# Designing a minibinder for an RNase H type-1 domain-containing protein

The target was a bacterial RNase H type-1 domain-containing protein.

Target sequence: MKPRFTISADGGARGNPGPAALGYVIRDSEGKLVKALGEAIGETTNNVAEYRAAVAALKKLKALIGTIRARETEVEVRMDSELVTRHMNRQYKIRDAKLVPLFIELWNATQDYGAVRFHHVPRSDNREADQLVNEALDRPQGNIAI

Starting binder sequence: QSFFFNASNEEQRIPFEIFVDLAELYLEMVKNGDDSEEAEKIYRSLAAFMKKRFGDDDFESFLLYLANR

Folding the sequences together gives this model.
Amino acid sequence: MKPRFTISADGGARGNPGPAALGYVIRDSEGKLVKALGEAIGETTNNVAEYRAAVAALKKLKALIGTIRARETEVEVRMDSELVTRHMNRQYKIRDAKLVPLFIELWNATQDYGAVRFHHVPRSDNREADQLVNEALDRPQGNIAI
Amino acid sequence: QSFFFNASNEEQRIPFEIFVDLAELYLEMVKNGDDSEEAEKIYRSLAAFMKKRFGDDDFESFLLYLANR
Repeated sequence: MKPRFTISADGGARGNPGPAALGYVIRDSEGKLVKALGEAIGETTNNVAEYRAAVAALKKLKALIGTIRARETEVEVRMDSELVTRHMNRQYKIRDAKLVPLFIELWNATQDYGAVRFHHVPRSDNREADQLVNEALDRPQGNIAI
Repeated sequence: QSFFFNASNEEQRIPFEIFVDLAELYLEMVKNGDDSEEAEKIYRSLAAFMKKRFGDDDFESFLLYLANR
């Protein structure tokens, strides 16, 4: 089955922890852009940013198509995070308790849909989302001339 | 008590297995003296998950069960 929507999601920090951002691109089944976003999220870790990106994308898509349509919708989420994709595919147990609230939030977000599949992709296949992260991090975050 | 027997319900088996794994990880965190503010956030997330997915709001009794098995 082809998914109704495809989400490419990425998160990253400069430092671990460090200044972080999320990025996502949502496309429909014909490949047409539905939404693209890059957003700074303050100081955190790479893994938190990766989780936040997937959560933000699924919540945005639900806001765009509505609750009823979401329950009839199949979504593919593509990420270069092996950790997030393996957690969501139940291939590895979560070892960092600090990720538990984010895992729960992401899992609950997936339950709003008819189906959500997580697919690990190489970073070179996730460049749109990666670029949105980098652009968000490159954006001036305030003038610190001190 | 009854949510353990309801785990034979196919719709609840997968989220129950997930919930047990996460609750055990929380117990390890608390045992190792991790940040109490972060532990409280994790506790509330698990309690909310239990209520949302199983309709049960007695997370403390479940934690006692896990800690003593």

All structures and effects on binding described here were predicted computationally, and none was measured.

## The binder's second helix

The first variant carried E38T, at a binder glutamate that lay against target K98. Predicted binding was weaker, and the mutation was dropped. Threonine still reached target K98, but binder K41 lost its contact with target P101. That loss, or the removal of a negative charge near a lysine, may have been the cost.

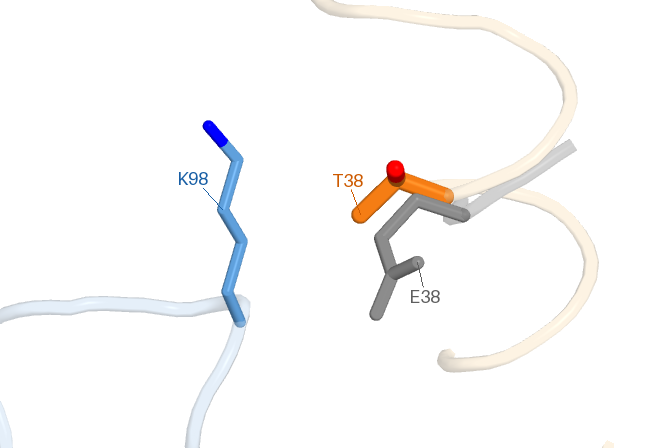
E38T beside target K98, with the old side chain in gray, the new one in orange and the target in blue. The close-ups each come from a single predicted structure, whose polar contacts are dashed; the discussion ignores those that don't recur across predictions.

L46P replaced a leucine that rested on target V100 and I104. It was predicted to be very harmful, and the model could not place the binder reliably. Proline lacks the backbone hydrogen-bond donor that a helix needs, so it probably distorted the second helix.

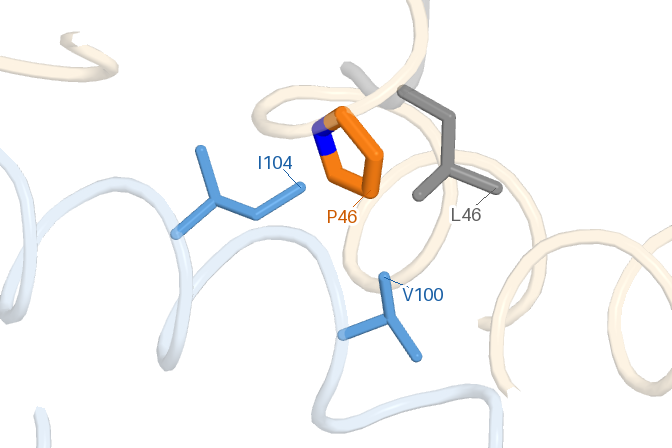
L46P overlaid on the parent's pose, with target V100 and I104.

L46I changed the same leucine and came with F49I, at a phenylalanine touching target I104 and W107. This variant was far less likely to bind, by the model, and gave no dependable complex to inspect. Losing the aromatic ring beside the target's tryptophan was a plausible cause, although the pair did not separate the two effects.

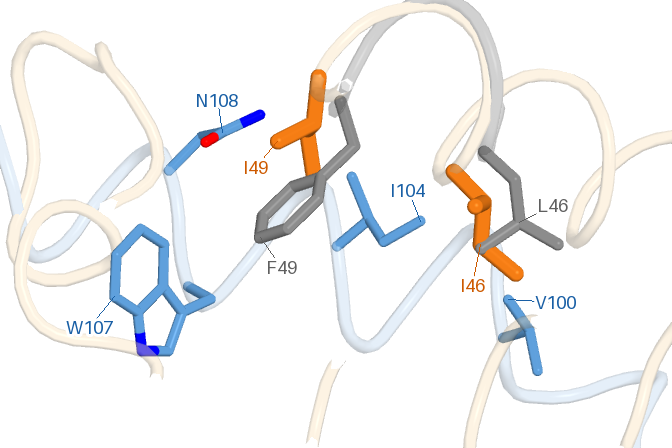
F49I and L46I overlaid on the parent's pose, with target V100, I104, W107 and N108.

R53Y exchanged an arginine that lay along target W107 and Q111 and hydrogen-bonded to N108. The mutation was expected to enhance affinity and entered the parent sequence. Tyrosine kept those interactions, while binder I14 took over from P15 in touching target W107. A rigid ring may have suited the tryptophan better than a flexible, charged chain, without giving up hydrogen bonding.

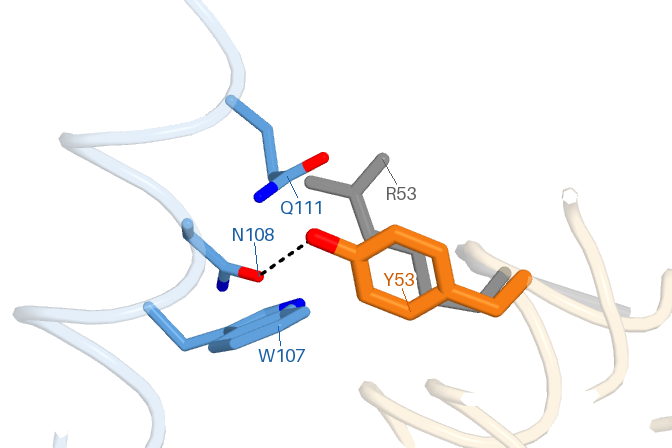
R53Y with target W107, N108 and Q111.

## Both helices along target R90 to W107

The next variant combined S2N, L25V, E38T and I42A. Binder S2 sat in a loop with no lasting target contact, and L25, in the first helix, touched target I94 and R95. In the second helix, E38 met target K98, and I42 covered target A97, V100 and P101. Predicted binding was stronger, and all four mutations were carried forward.

Binder V25 now faced target A97 and V100, T38 touched target A97 and K98, and A42 kept only target V100. Binder K41 again slipped away from target P101. The smaller side chains may together have let the helices settle differently around target A97. No single mutation could be credited, and E38T, unfavorable alone, was either outweighed or better suited to its new surroundings.

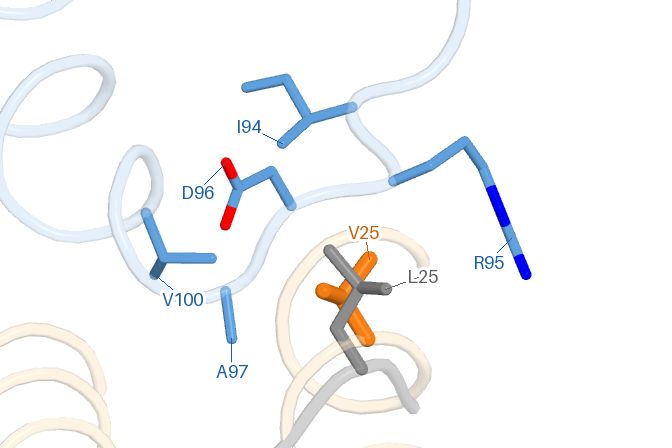
L25V with target I94, R95, D96, A97 and V100.

I18M, D21S, K41S and F49L were then made together. In the parent sequence, I18 leaned on target F103 and W107, D21 formed a salt bridge with target K93, K41 only grazed target P101, and F49 lay against target I104 and W107. The set was expected to reduce affinity sharply, and no reliable binding arrangement emerged. Removing a salt bridge while reshaping hydrophobic contacts around the tryptophan could account for this, but the individual costs were unknown.

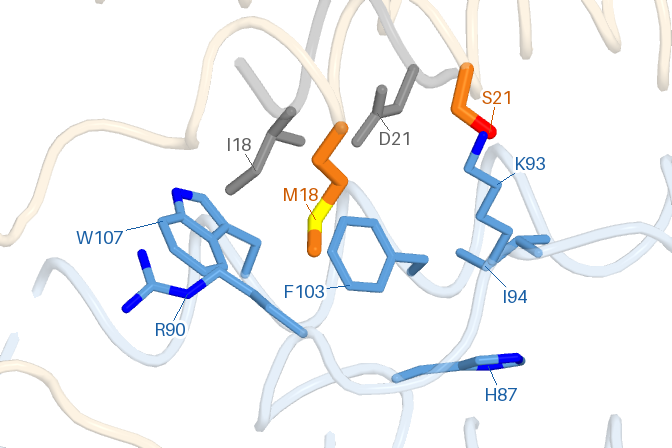
I18M and D21S overlaid on the parent's pose, with target H87, R90, K93, I94, F103 and W107.

Another variant introduced E17Q, D21W, A42W and S45W. Binder E17 and D21 had formed salt bridges with target R90 and K93, respectively, while A42 and S45 had sat against target V100 and P101. Predicted binding was much weaker, with the binder's position left uncertain. Both negative charges were gone, and tryptophans in place of small residues probably crowded the interface.

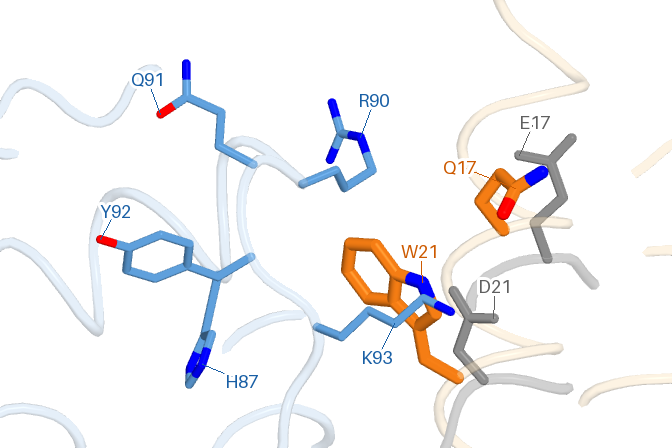
D21W and E17Q overlaid on the parent's pose, with target H87, R90, Q91, Y92 and K93.

M29H and L46I altered a first-helix methionine touching target A97 and the leucine over target V100 and I104. The pair was predicted to be helpful and became part of the parent sequence. Histidine stayed on target A97, isoleucine retained only target V100, and binder L22 lost contact with target I94. These contacts did not explain the gain. Still, isoleucine was acceptable here, which pointed toward F49I as the likelier problem in the earlier pairing.

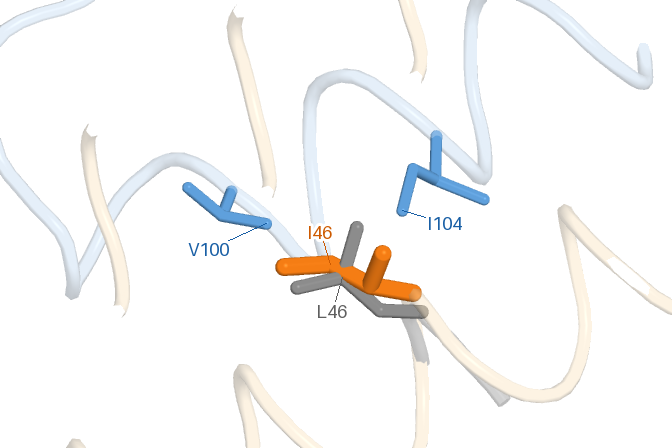
L46I with target V100 and I104.

I46M then replaced that isoleucine on target V100. By the model, the variant was less likely to bind, so isoleucine stayed. Methionine touched the same valine, and binder V25 gained a contact with target R95, leaving no obvious explanation in the contacts. A more flexible side chain may have been costlier to hold in place.

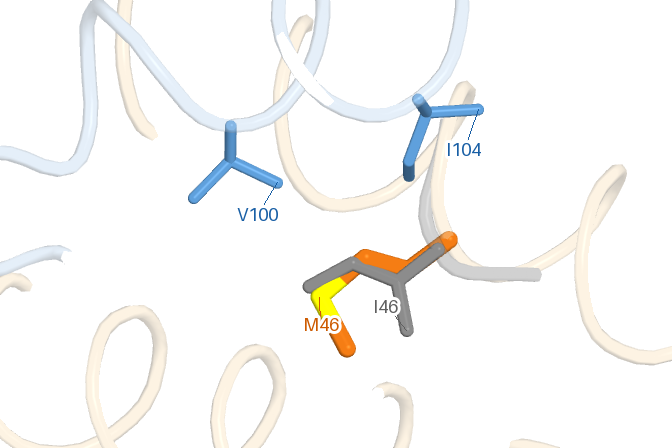
I46M with target V100 and I104.

D21W and F49I changed the aspartate paired with target K93 and the phenylalanine on target I104 and W107. A large reduction in affinity was expected, and the model found no convincing way to seat the binder. Either the lost salt bridge or the lost ring could have been responsible, as could the bulk of the new tryptophan.

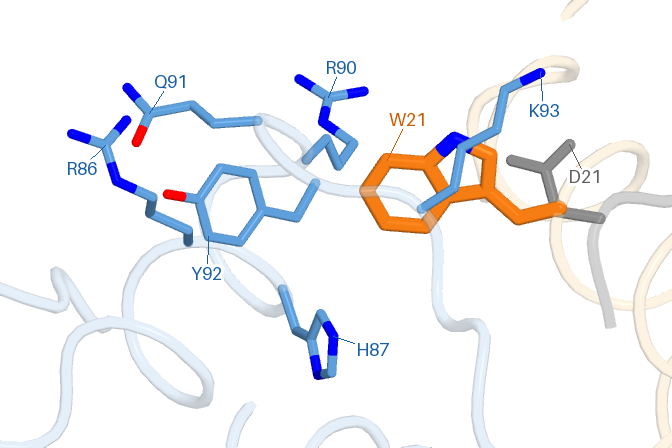
D21W overlaid on the parent's pose, with target R86, H87, R90, Q91, Y92 and K93.

## Around target P101 and the binder's surrounding surface

F16Y, at a first-helix position without a persistent target contact, was combined with S45A, at the serine against target P101. Predicted binding was about the same, and the parent sequence was retained. Binder Y16 made no regular contact either, and A45 still met the proline, suggesting that the interface had changed little.

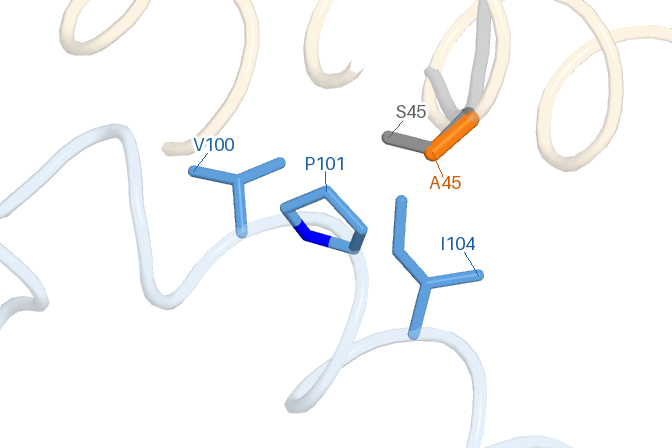
S45A, from the variant that also carried F16Y, with target V100, P101 and I104.

S45A was also made alone, removing just the hydroxyl from the residue beside target P101. It was predicted to be harmless but offered no clear gain and was not kept. Alanine preserved the contact, so a small side chain seemed sufficient here, with or without a polar group.

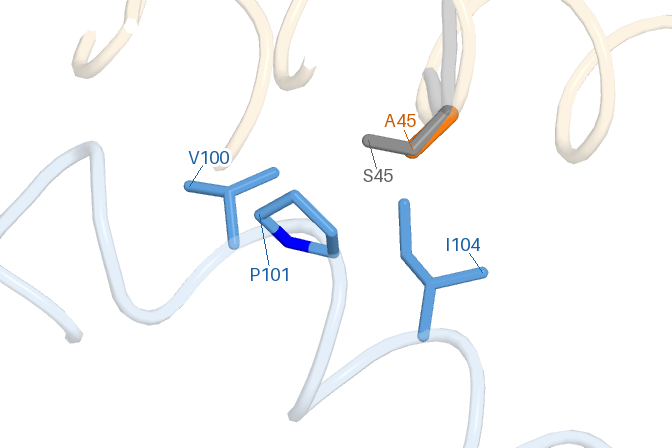
S45A alone, with target V100, P101 and I104.

Y26L in the first helix and L64D in the third changed residues that did not consistently touch the target. Expected affinity hardly moved, and neither was adopted. The replacements also stayed out of the interface, which probably explained why even a new charge was tolerated.

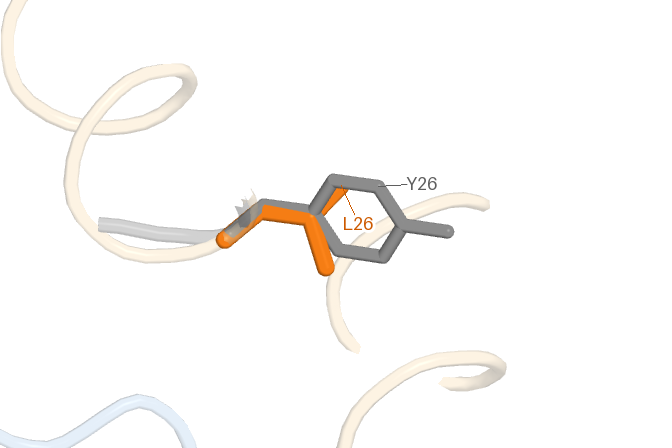
Y26L, with no target residue near enough to be drawn.

## Charged residues facing target R90, K93 and P101

R13K replaced a first-helix arginine close to the similarly charged target R90, and K41E reversed the charge of the lysine that brushed target P101. The variant was about as likely to bind as the parent sequence, by the model, and was set aside. Binder K13 had no lasting target contact, and E41 remained at the fringe of the proline. Any relief of charge repulsion was apparently small or offset.

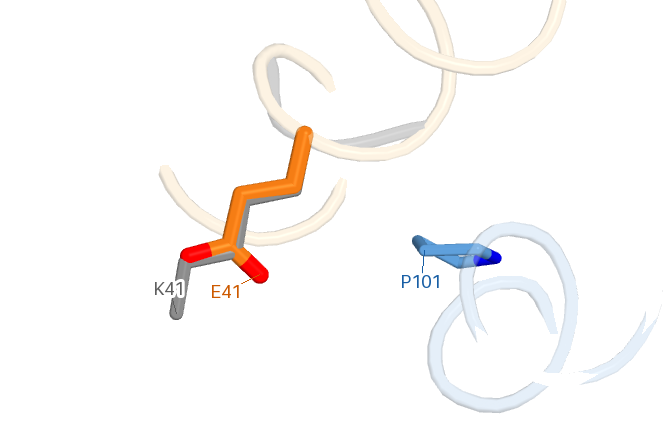
K41E, from the variant that also carried R13K, with target P101.

K41E was next made by itself, at the same lysine skimming target P101. It was predicted to be neutral, and the parent sequence kept its lysine. Glutamate made equally marginal contact, suggesting that charge mattered little here and that R13K had also contributed little.

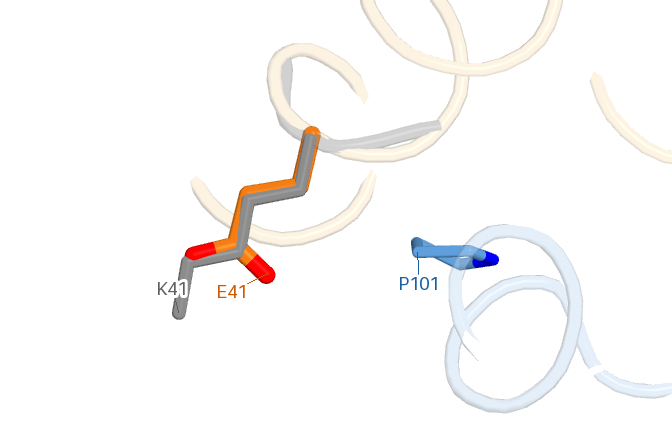
K41E alone, with target P101.

D21Y and Y53Q replaced the aspartate bridging to target K93 and the tyrosine that touched target W107 and Q111 and hydrogen-bonded to N108. Predicted binding was far weaker, and the variant was discarded. Binder Y21 lay against target K93 and I94 and hydrogen-bonded to the I94 backbone, but the salt bridge was gone. Binder Q53 scarcely reached target W107, I14 lost that tryptophan, and K52 lost target N108. The new contacts at position 21 apparently could not make up for these losses, although neither mutation was tested alone.

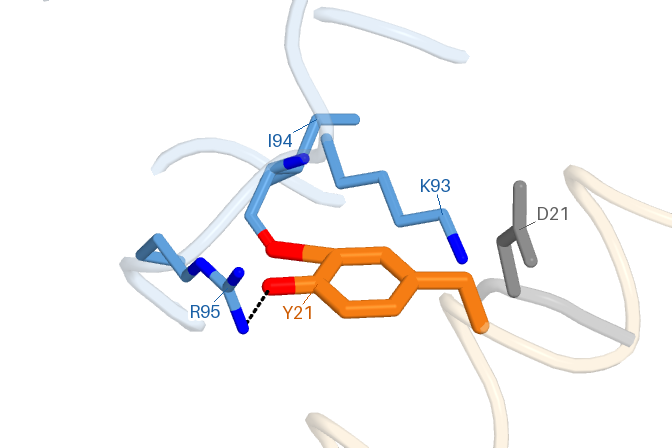
D21Y with target K93, I94 and R95.

## The interface as a whole

The best design carried S2N, L25V, M29H, E38T, I42A, L46I and R53Y. Its predicted binding was far stronger than that of the starting binder, and its interface was modelled with confidence.

Final binder sequence: QNFFFNASNEEQRIPFEIFVDLAEVYLEHVKNGDDSETAEKAYRSIAAFMKKYFGDDDFESFLLYLANR

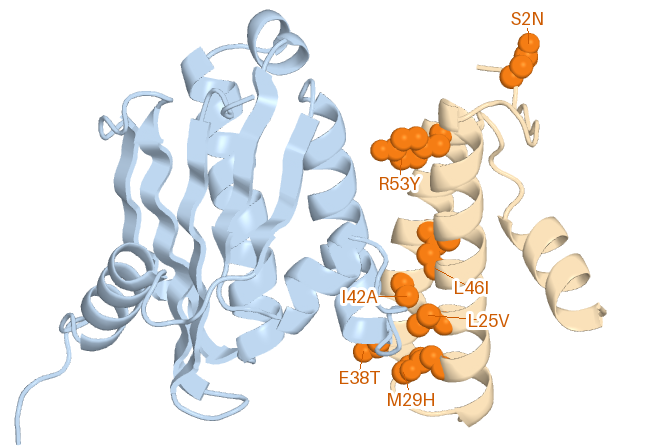
The final complex, with the target in pale blue, the binder in pale orange and side chains that differ from the start as orange spheres.

The predictions favored a hydrophobic face, built from two helices, over target V100, F103, I104 and W107. Binder I14, I18 and L22 supplied aliphatic contacts, while F49 and Y53 placed aromatic rings against the tryptophan. Single mutations supported tyrosine over arginine at binder position 53, where it also hydrogen-bonded to target N108, and isoleucine over methionine at 46.

Near target A97 to V100, the model preferred the compact binder residues V25, T38 and A42, along with H29, although these gains came only in combinations. Acidic residues at binder positions 17 and 21 complemented target R90 and K93. Binder position 45 accepted serine or alanine, and positions 13, 16, 26, 41 and 64 tolerated the substitutions tried.

The predictions argued against proline at binder position 46 and, less directly, against bulky residues at 42 and 45. Every variant that replaced binder D21 or F49 had much weaker predicted binding, always alongside other mutations, so the safer choice was to keep an acid facing target K93 and an aromatic ring against target I104 and W107.